# A minibinder for the protein component of ribonuclease P

The target was the ribonuclease P protein component from Gammaproteobacteria: MIKISQKFIKSSRIQRAEDFRKTFQQGEKQKRGGLVVYVKPNDLGFARVGLVISKKIVPNAINRNRLKRLIRESFRLNQQRLPDVDIIVVVTRRSLYNNQVFLCDLDKQWSSLAISYNRA

The starting design was a 74-residue minibinder: MSEKEREELYKKVDEAIKKNIKEDGGDVDIDEMMKALAEALGSKELENITEKDEKEGAPDDEFLDALKEWLQSQ

Modelled complex:
């Protein structure tokens, strides 16, 4: 039962350009160490994630794809406790200074969103 | 700016994002997106933001703020 709720679904990605723009443009910017996110409520009934990446920061394609998978896996494991928000995760140079810190900041970010945007 | 002019601007922004979003969705190459936007719109402010990114490296907090403010000011 729990395993079904943690399954990553392609619809859990922000796919439309308009939704990316609106989340960046109208969303709340939140910082946690080197991690930068933009968060905007949606009316979909579940959280979605989008990534903003620069080849200048992560020039190696293998490392870039690994980073995308790490972020998406972290999101997938936390999606069920997240409110109905679209989240853009921006990979900055400060995000990649220390991989352990990055993953820790990401986990803290999910927890913060679960509290801040909870449908309390 | 008129509502129609704003809608046409947003359409161009969205086309630049769409061109640079991966086919399976969910991620955007911001360097390629900004290059497409600068070319499509010819905006002096976008040109300045793009030049700042080139000089200071990959996206950082100030770059993102400048881009967001530009979008909101249109």
């Amino acid at each position: 039962m729990i395993k079904i709720s943690q399954k990553f679904i392609k619809s859990s990605r922000i796919q439309r350009a308009e939704d990316f723009r609106k989340t960046f443009q109208q969303g709340e910017k939140q910082k946690r160490g080197g991690l930068v996110v933009y968060v905007k409520p949606n009316d979909l009934g579940f959280a979605r994630v989008g990534l903003v990446i620069s080849k200048k920061i992560v020039p190696n394609a293998i490392n870039r794809n690994r980073l995308k998978r790490l972020i998406r896996e972290s999101f997938r494991l936390n999606q069920q406790r997240l409110p109905d928000v679209d989240i853009i995760v921006v990979v900055t140079r400060r995000s990649l200074y220390n991989n352990q810190v990055f993953l820790c900041d990401l986990d803290k970010q999910w927890s913060s969103l679960a509290i801040s945007y909870n449908r309390a | 700016m008129s509502e129609k002019e704003r809608e046409e601007l947003y359409k161009k922004v969205d086309e630049a994002i769409k061109k640079n979003i991966k086919e399976d969705g969910g991620d955007v190459d911001i360097d390629e997106m900004m290059k497409a936007l600068a070319e499509a719109l010819g905006s002096k402010e976008l040109e300045n933001i793009t030049e700042k990114d080139e000089k200071e490296g990959a996206p950082d907090d100030e770059f993102l703020d400048a881009l967001k403010e530009w979008l909101q000011s249109q």

The site combined basic side chains, including Arg21, Lys29, Lys55 and Lys56, with a hydrophobic surface around Phe20, Phe24 and Val52. Helices 1 and 4 of the binder lay against the target helix carrying Arg21, Phe24 and Gln25. The binder's central loop, between helices 1 and 2, formed backbone hydrogen bonds with target Leu51 and Ile53.

All structures and outcomes described here were computed rather than measured, and real binding may differ.

## The ends of the helices

The first mutant had valine in place of Ile30 and glutamate in place of Asp31, at the start of helix 2. Ile30 had rested on target Val52 and Ser54, while Asp31 had hydrogen-bonded to target Ser54 and the backbone of Lys55 and Lys56. The pair amounted to a large loss for predicted binding, and no reliable bound structure emerged. Lost packing or misplaced hydrogen bonds could have been responsible, but the two effects could not be separated.

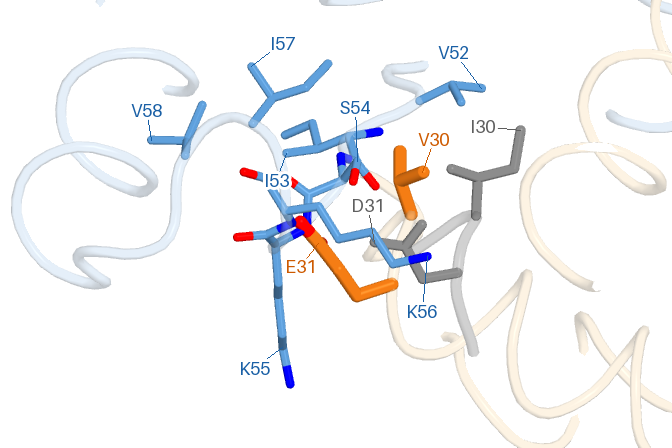
Valine in place of Ile30 and glutamate in place of Asp31, overlaid on the earlier pose near target Val52 to Lys56, with old side chains gray, new ones orange and target residues blue. Each close-up shows one of several predicted models, with close polar atoms joined by dashes; the text goes by what most predictions agree on, which may be fewer bonds.

Leucine was tried in place of Asp24, which ended helix 1 and formed a salt bridge with target Arg13. For binding, the substitution was predicted to be highly detrimental. The mutant could not be placed confidently on the target, perhaps because a hydrophobic side chain was ill suited to this charged edge.

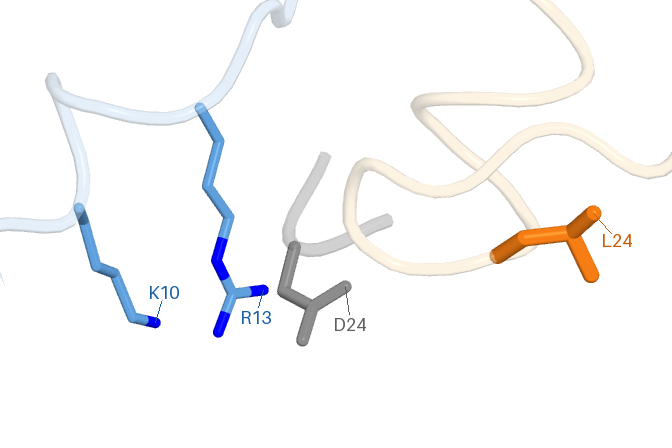
Leucine in place of Asp24, overlaid on the earlier pose near target Lys10 and Arg13.

In helix 4, valine was put in place of the binder's Lys68, which had lain against target Phe24 and hydrogen-bonded to the backbone of target Gly27. In the prediction, this mutant seemed to bind far less strongly than the starting design. No dependable pose was found. Valine was probably too short to cover the aromatic ring, and its branched shape is also unfavorable in helices.

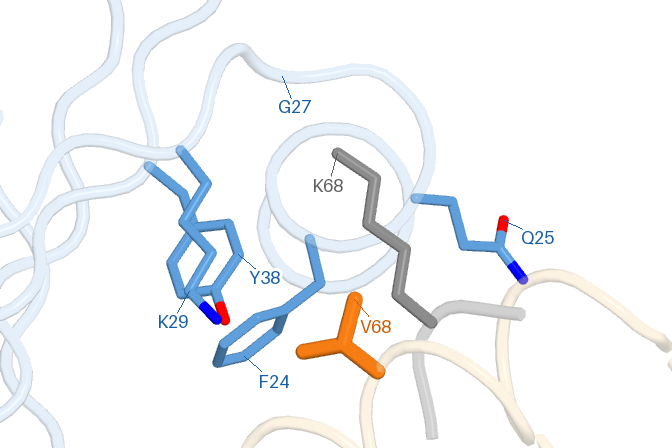
Valine in place of binder Lys68, near target Phe24, Gln25 and Gly27.

Farther along helix 4 came aspartate in place of Gln72, which had hydrogen-bonded to the backbone of target Gln25. The computed outcome for target engagement was an improvement, and the mutant became the best design so far. Asp72 only grazed Gln25, but binder Asp61 moved from target Lys31 to lie against Lys29 and Val36, and binder Leu64 met target Tyr38. The gain may have come from this resettling of the helix.

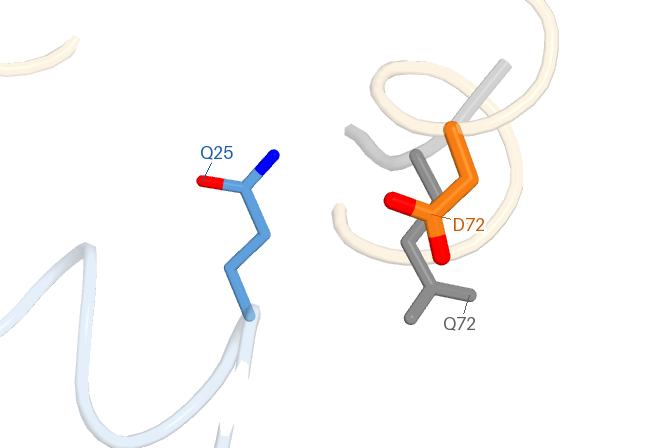
Aspartate in place of Gln72, beside target Gln25.

## Helix 1 and the central loop region

Leucine in place of Ile17 was combined with tyrosine in place of Gly25. Ile17 had contacted target Ala17, Arg21 and Phe24, while Gly25 had only brushed target Arg13 and Arg72. The mutant was predicted to engage the target far less strongly than the best design so far, and its position was uncertain. Tyrosine may have strained a turn that needed glycine's flexibility, although altered packing by leucine could also have contributed.

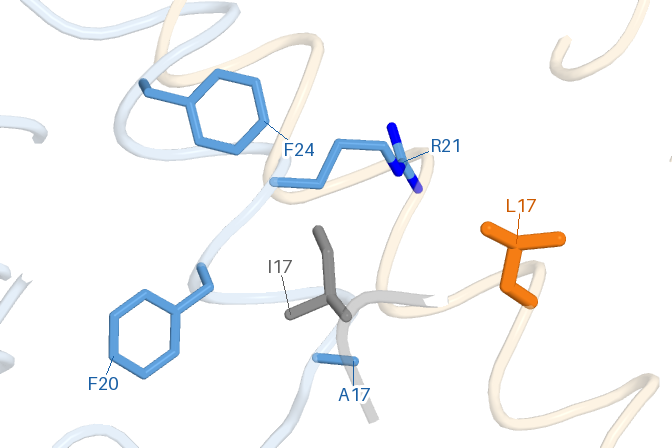
Leucine in place of Ile17, overlaid on the earlier pose near target Ala17, Phe20, Arg21 and Phe24.

The next mutant had phenylalanine in place of Ile30, the residue just beyond the loop that rested on target Val52 and Ser54. As modelled, it bound more loosely than the best design so far. The ring kept the same contacts, but in helix 4 Asp61 left target Val36 and Asp65 lost a hydrogen bond to target Tyr38. The added bulk may have disturbed the fit at a distance.

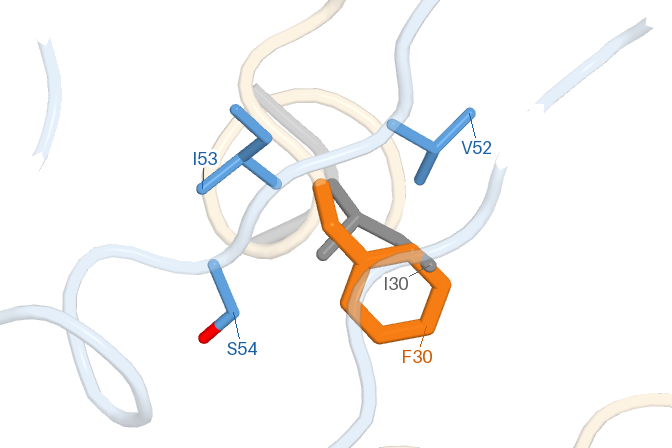
Phenylalanine in place of Ile30, with target Val52, Ile53 and Ser54.

Methionine in place of Ile21 was paired with asparagine in place of Asp24. In the best design so far, Ile21 lay against target Ala17 and Phe20, and Asp24 scarcely reached target Arg13. Together they were a large gain for predicted binding, and both were carried forward. Met21 contacted target Ala17, Asn24 hydrogen-bonded to target Lys55, and binder Asp31 gained a salt bridge to target Lys56, although some backbone pairing was lost. Neither substitution could be credited alone. Taken with the earlier leucine, the result suggested that position 24 needed polarity more than charge.

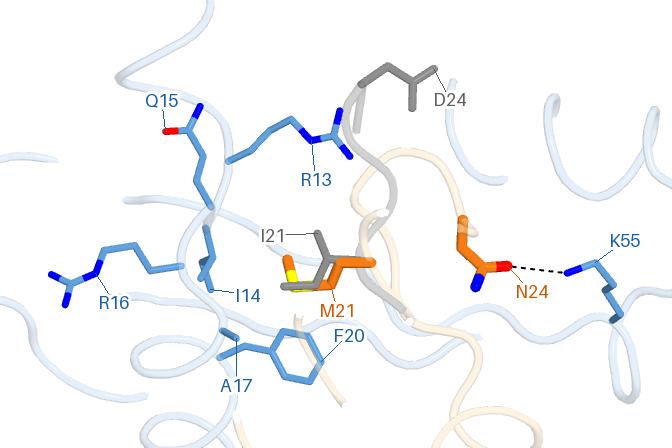
Methionine in place of Ile21 and asparagine in place of Asp24, near target Arg13, Ala17, Phe20 and Lys55.

Another mutant had phenylalanine in place of Val28 and valine in place of Leu67. Val28 had touched target Phe20 while its backbone paired with target Leu51 and Ile53; Leu67 had covered target Phe24. For predicted binding, the combination was severely detrimental, and it gave no trustworthy complex. Crowding in the loop, weaker packing from helix 4, or both may have been the cause.

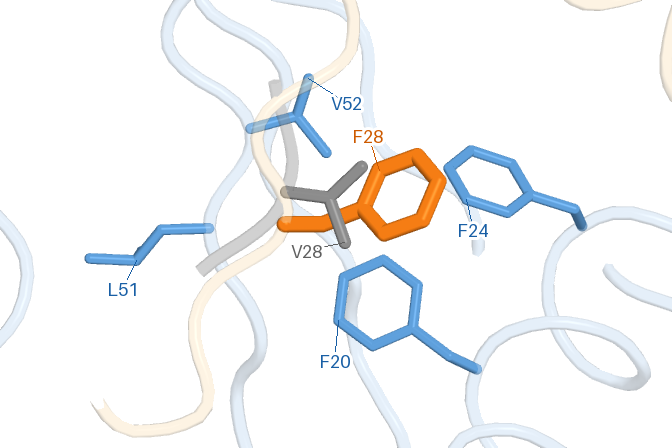
Phenylalanine in place of Val28, among target Phe20, Phe24, Leu51 and Val52.

Glutamate was tried in place of Tyr10, a helix 1 residue that had leaned on target Arg21 and hydrogen-bonded to target Gln25. By computation, the mutant appeared to bind less strongly than the best design so far. Glu10 exchanged the hydrogen bond for a salt bridge with Arg21, while the distant binder residues Asp31 and Asp60 lost their salt bridges to target Lys56. Those remote losses may have mattered more than the local exchange.

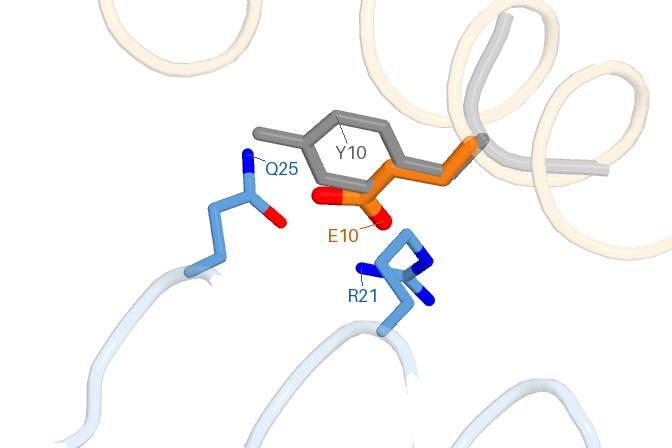
Glutamate in place of Tyr10, with target Arg21 and Gln25.

In the loop, glutamate was put in place of Asp27, which had touched target Leu51 and formed salt bridges with the target's Lys68 and Arg72. The expected outcome for engagement was a loss. Glu27 kept these partners, but the backbone of binder Gly25 lost a hydrogen bond to target Arg13, and some bonds to target Lys56 also disappeared. Accommodating the longer side chain may have displaced the loop.

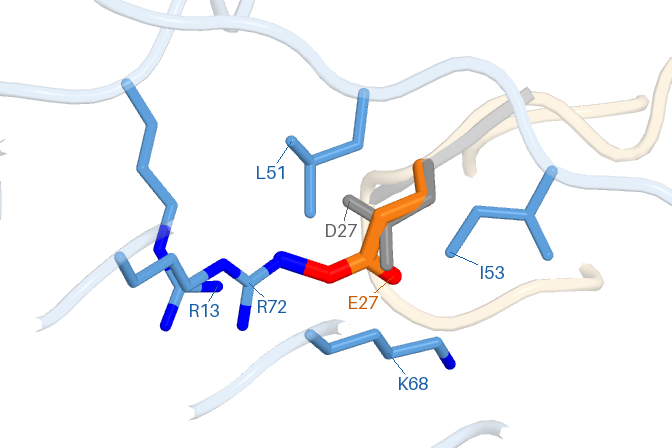
Glutamate in place of Asp27, near target Arg13, Leu51, Lys68 and Arg72.

## Side chains facing target Lys56 and Arg21

Phenylalanine in place of Asp60 was combined with serine in place of Phe63, both in helix 4. Asp60 had made a hydrogen bond to target Ser54 and a salt bridge to target Lys56, which Phe63 had only skimmed. The mutant was predicted to engage the target about as strongly as the best design so far and was not kept. Phe60 grazed target Arg94, and Ser63 made no lasting contact. A new hydrogen bond from binder Asp29 to Ser54 may have offset the losses.

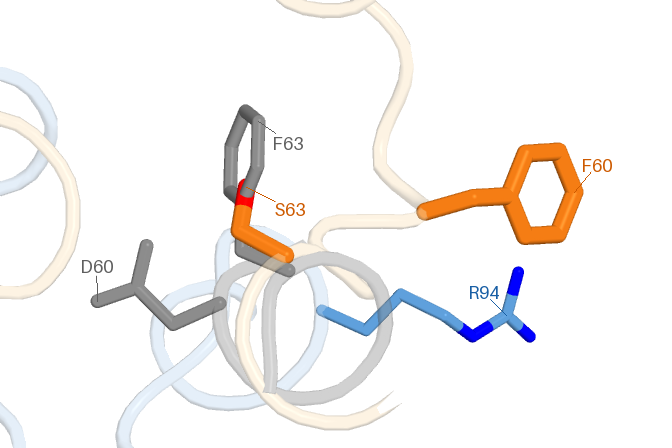
Phenylalanine in place of Asp60 and serine in place of Phe63, with the old binder overlaid on the new pose near target Arg94.

Next came alanine in place of Asp14, which had contacted target Ala17 and Glu18 from helix 1 and formed a salt bridge with target Arg21. This binder was expected to hold the target more loosely than the best design so far. Ala14 hardly reached the target helix, and the missing salt bridge and packing were the likely reasons.

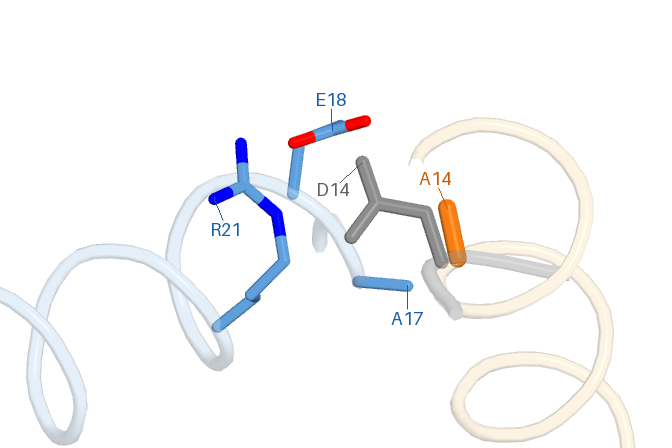
Alanine in place of Asp14, opposite target Ala17, Glu18 and Arg21.

In helix 3, leucine was put in place of Asp53, a salt-bridge partner of target Lys56. The substitution counted as a gain for predicted binding and was carried forward. Leu53 had no consistent contact with the target, but binder Val28, Pro59 and Asp61 gained packing against target Val52, Thr92 and Tyr38, respectively. Because binder Asp31 and Asp60 already paired with Lys56, Asp53 may have been dispensable, and its replacement may have allowed a closer fit elsewhere.

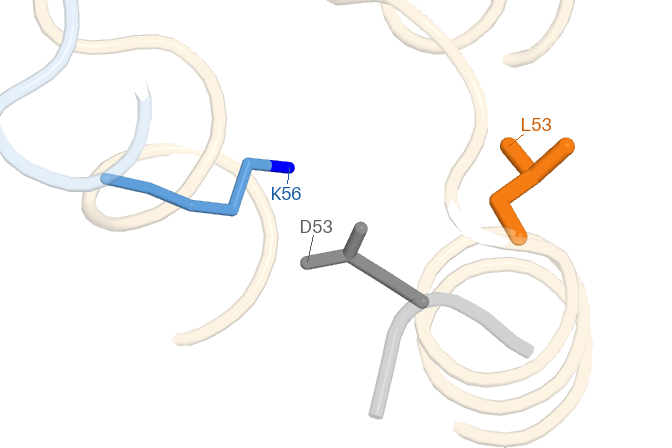
Leucine in place of Asp53, near target Lys56.

## The surface around target Phe24 and Lys29

Tyrosine was tried in place of Asp72, which by now hydrogen-bonded to target Gln25. For modelled binding it was neutral, and aspartate stayed. Tyr72 lay against Gln25 and bonded to its backbone. Since such different side chains served equally, negative charge probably did not explain aspartate's earlier advantage over glutamine.

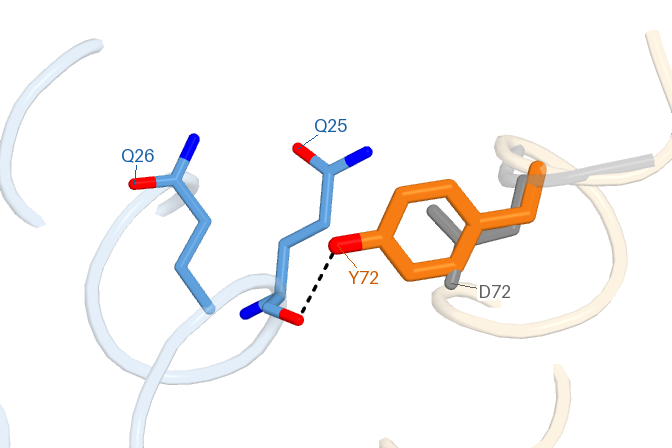
Tyrosine in place of Asp72, beside target Gln25 and Gln26.

Also in helix 4, glutamate was put in place of Asp65, which had formed a salt bridge with target Lys29 and a hydrogen bond with target Tyr38. The prediction suggested that this mutant bound far less strongly than the best design so far. Glu65 held neither partner, and the binder shifted on the target. These interactions apparently depended on aspartate's shorter reach, since the charge was unchanged.

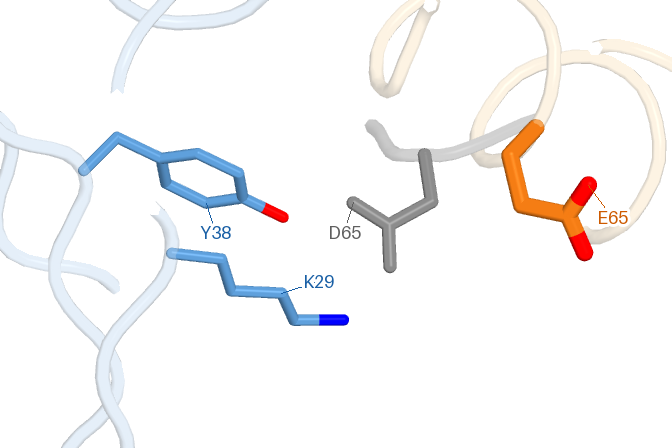
Glutamate in place of Asp65, with target Lys29 and Tyr38.

Glutamate in place of Tyr10 was then tested in the binder carrying Leu53, where the tyrosine still contacted target Arg21 and Gln25. The computed outcome for engagement was essentially no change, and tyrosine was retained. Glu10 again formed a salt bridge with Arg21, but this time no loss at target Lys56 stood out. The cost of this substitution seemed to depend on the rest of the binder.

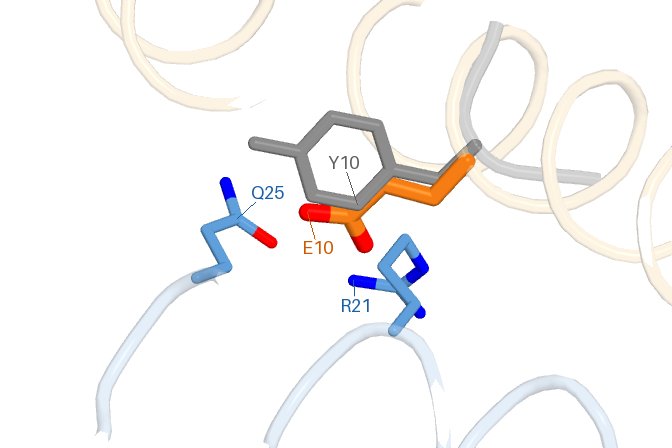
Glutamate in place of Tyr10, beside target Arg21 and Gln25.

Another mutant had tryptophan in place of Leu71, which had nestled among target Arg21, Phe24 and Gln25. As modelled, it engaged the target less strongly than the best design so far did. Trp71 touched the same residues, but its neighbor Asp72 lost the hydrogen bond to Gln25, and binder Asp61 lost packing against target Tyr38. The larger ring may have nudged helix 4 out of its preferred position.

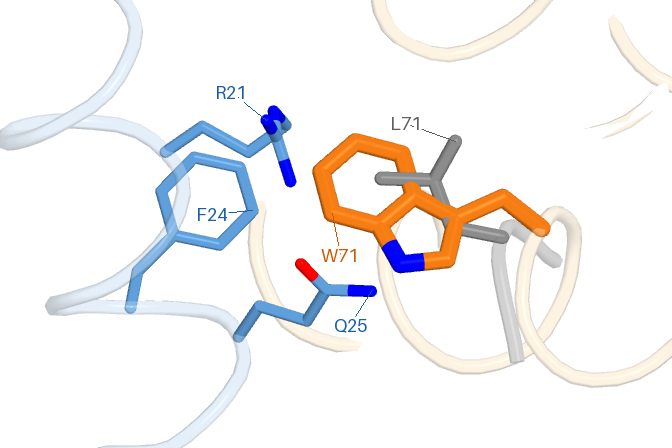
Tryptophan in place of Leu71, with target Arg21, Phe24 and Gln25.

Lysine in place of Glu39 was combined with glutamate in place of Asp65. Glu39, in helix 2, had no regular target partner, whereas Asp65 had held target Lys29 and Tyr38. The pair gave looser predicted binding than the best design so far. Lys39 found no partner either, and Glu65 only brushed Lys29, again pointing to the length of residue 65. The contacts did not explain why the loss was milder than with Glu65 alone.

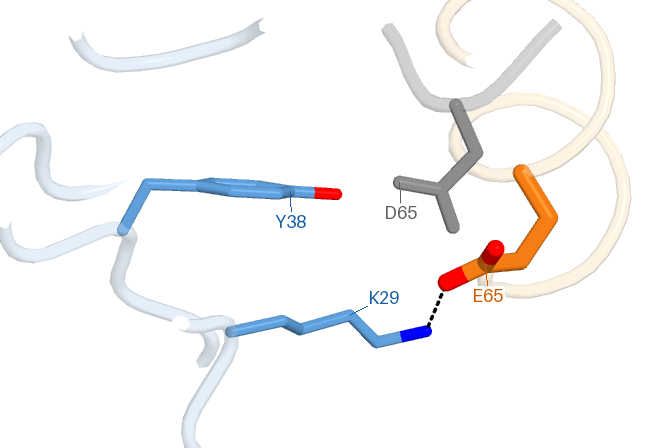
Glutamate in place of Asp65, near target Lys29 and Tyr38.

Methionine was put in place of Val28, the loop residue resting on target Phe20 and Val52. The substitution made no appreciable difference to predicted binding, and valine stayed. Met28 preserved both contacts and the backbone pairing with target Leu51 and Ile53. A flexible chain may have fitted where a rigid ring could not, though phenylalanine had been tested only alongside another substitution.

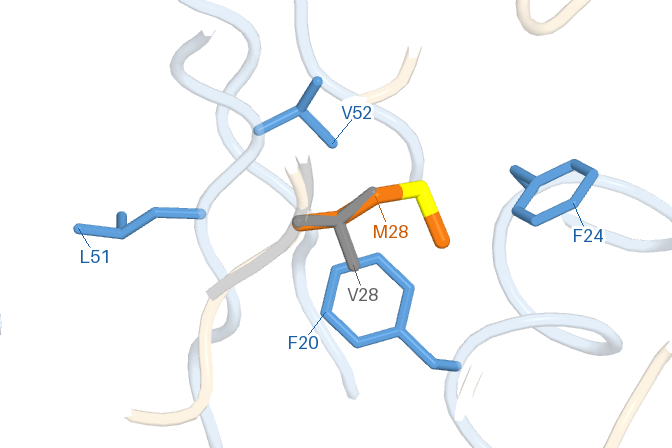
Methionine in place of Val28, among target Phe20, Phe24, Leu51 and Val52.

## The whole interface

The best design overall carried Met21, Asn24, Leu53 and Asp72. It had a confidently modelled interface and was predicted to bind far better than the starting design.

Its sequence was: MSEKEREELYKKVDEAIKKNMKENGGDVDIDEMMKALAEALGSKELENITEKLEKEGAPDDEFLDALKEWLDSQ

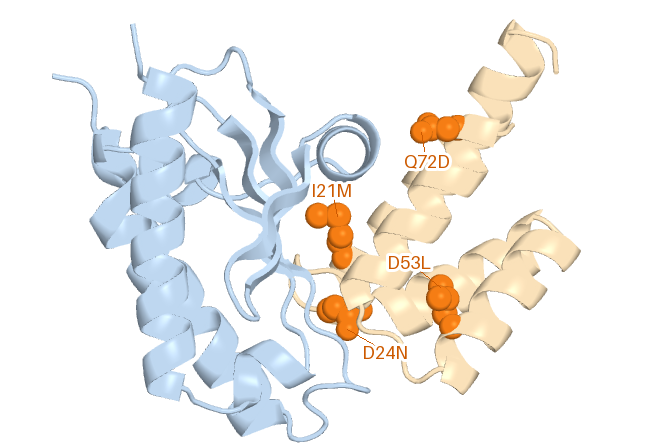
The final complex, with the target pale blue, the binder pale orange and side chains that differ from the start as orange spheres.

The predictions favored a binder that surrounded a hydrophobic center with precisely placed acidic groups. Binder Asp14 paired with target Arg21, Asp27 with target Lys68 and Arg72, and Asp65 with target Lys29 and Tyr38. Aliphatic side chains at binder positions 17, 28, 30, 64, 67 and 71 covered target Phe20, Phe24 and Val52, while the backbone of residue 28 paired with target Leu51 and Ile53. The long lysine at binder position 68 was preferred to valine. Also favored were asparagine at 24 together with methionine at 21, leucine over aspartate at 53, and aspartate or tyrosine at 72.

The predictions argued against lengthening the binder's Asp27 or Asp65 to glutamate, trimming Asp14 to alanine, placing leucine at 24, or putting large aromatic rings at 30 or 71. At this site, they favored matching the length and shape of a side chain as well as its charge or hydrophobicity.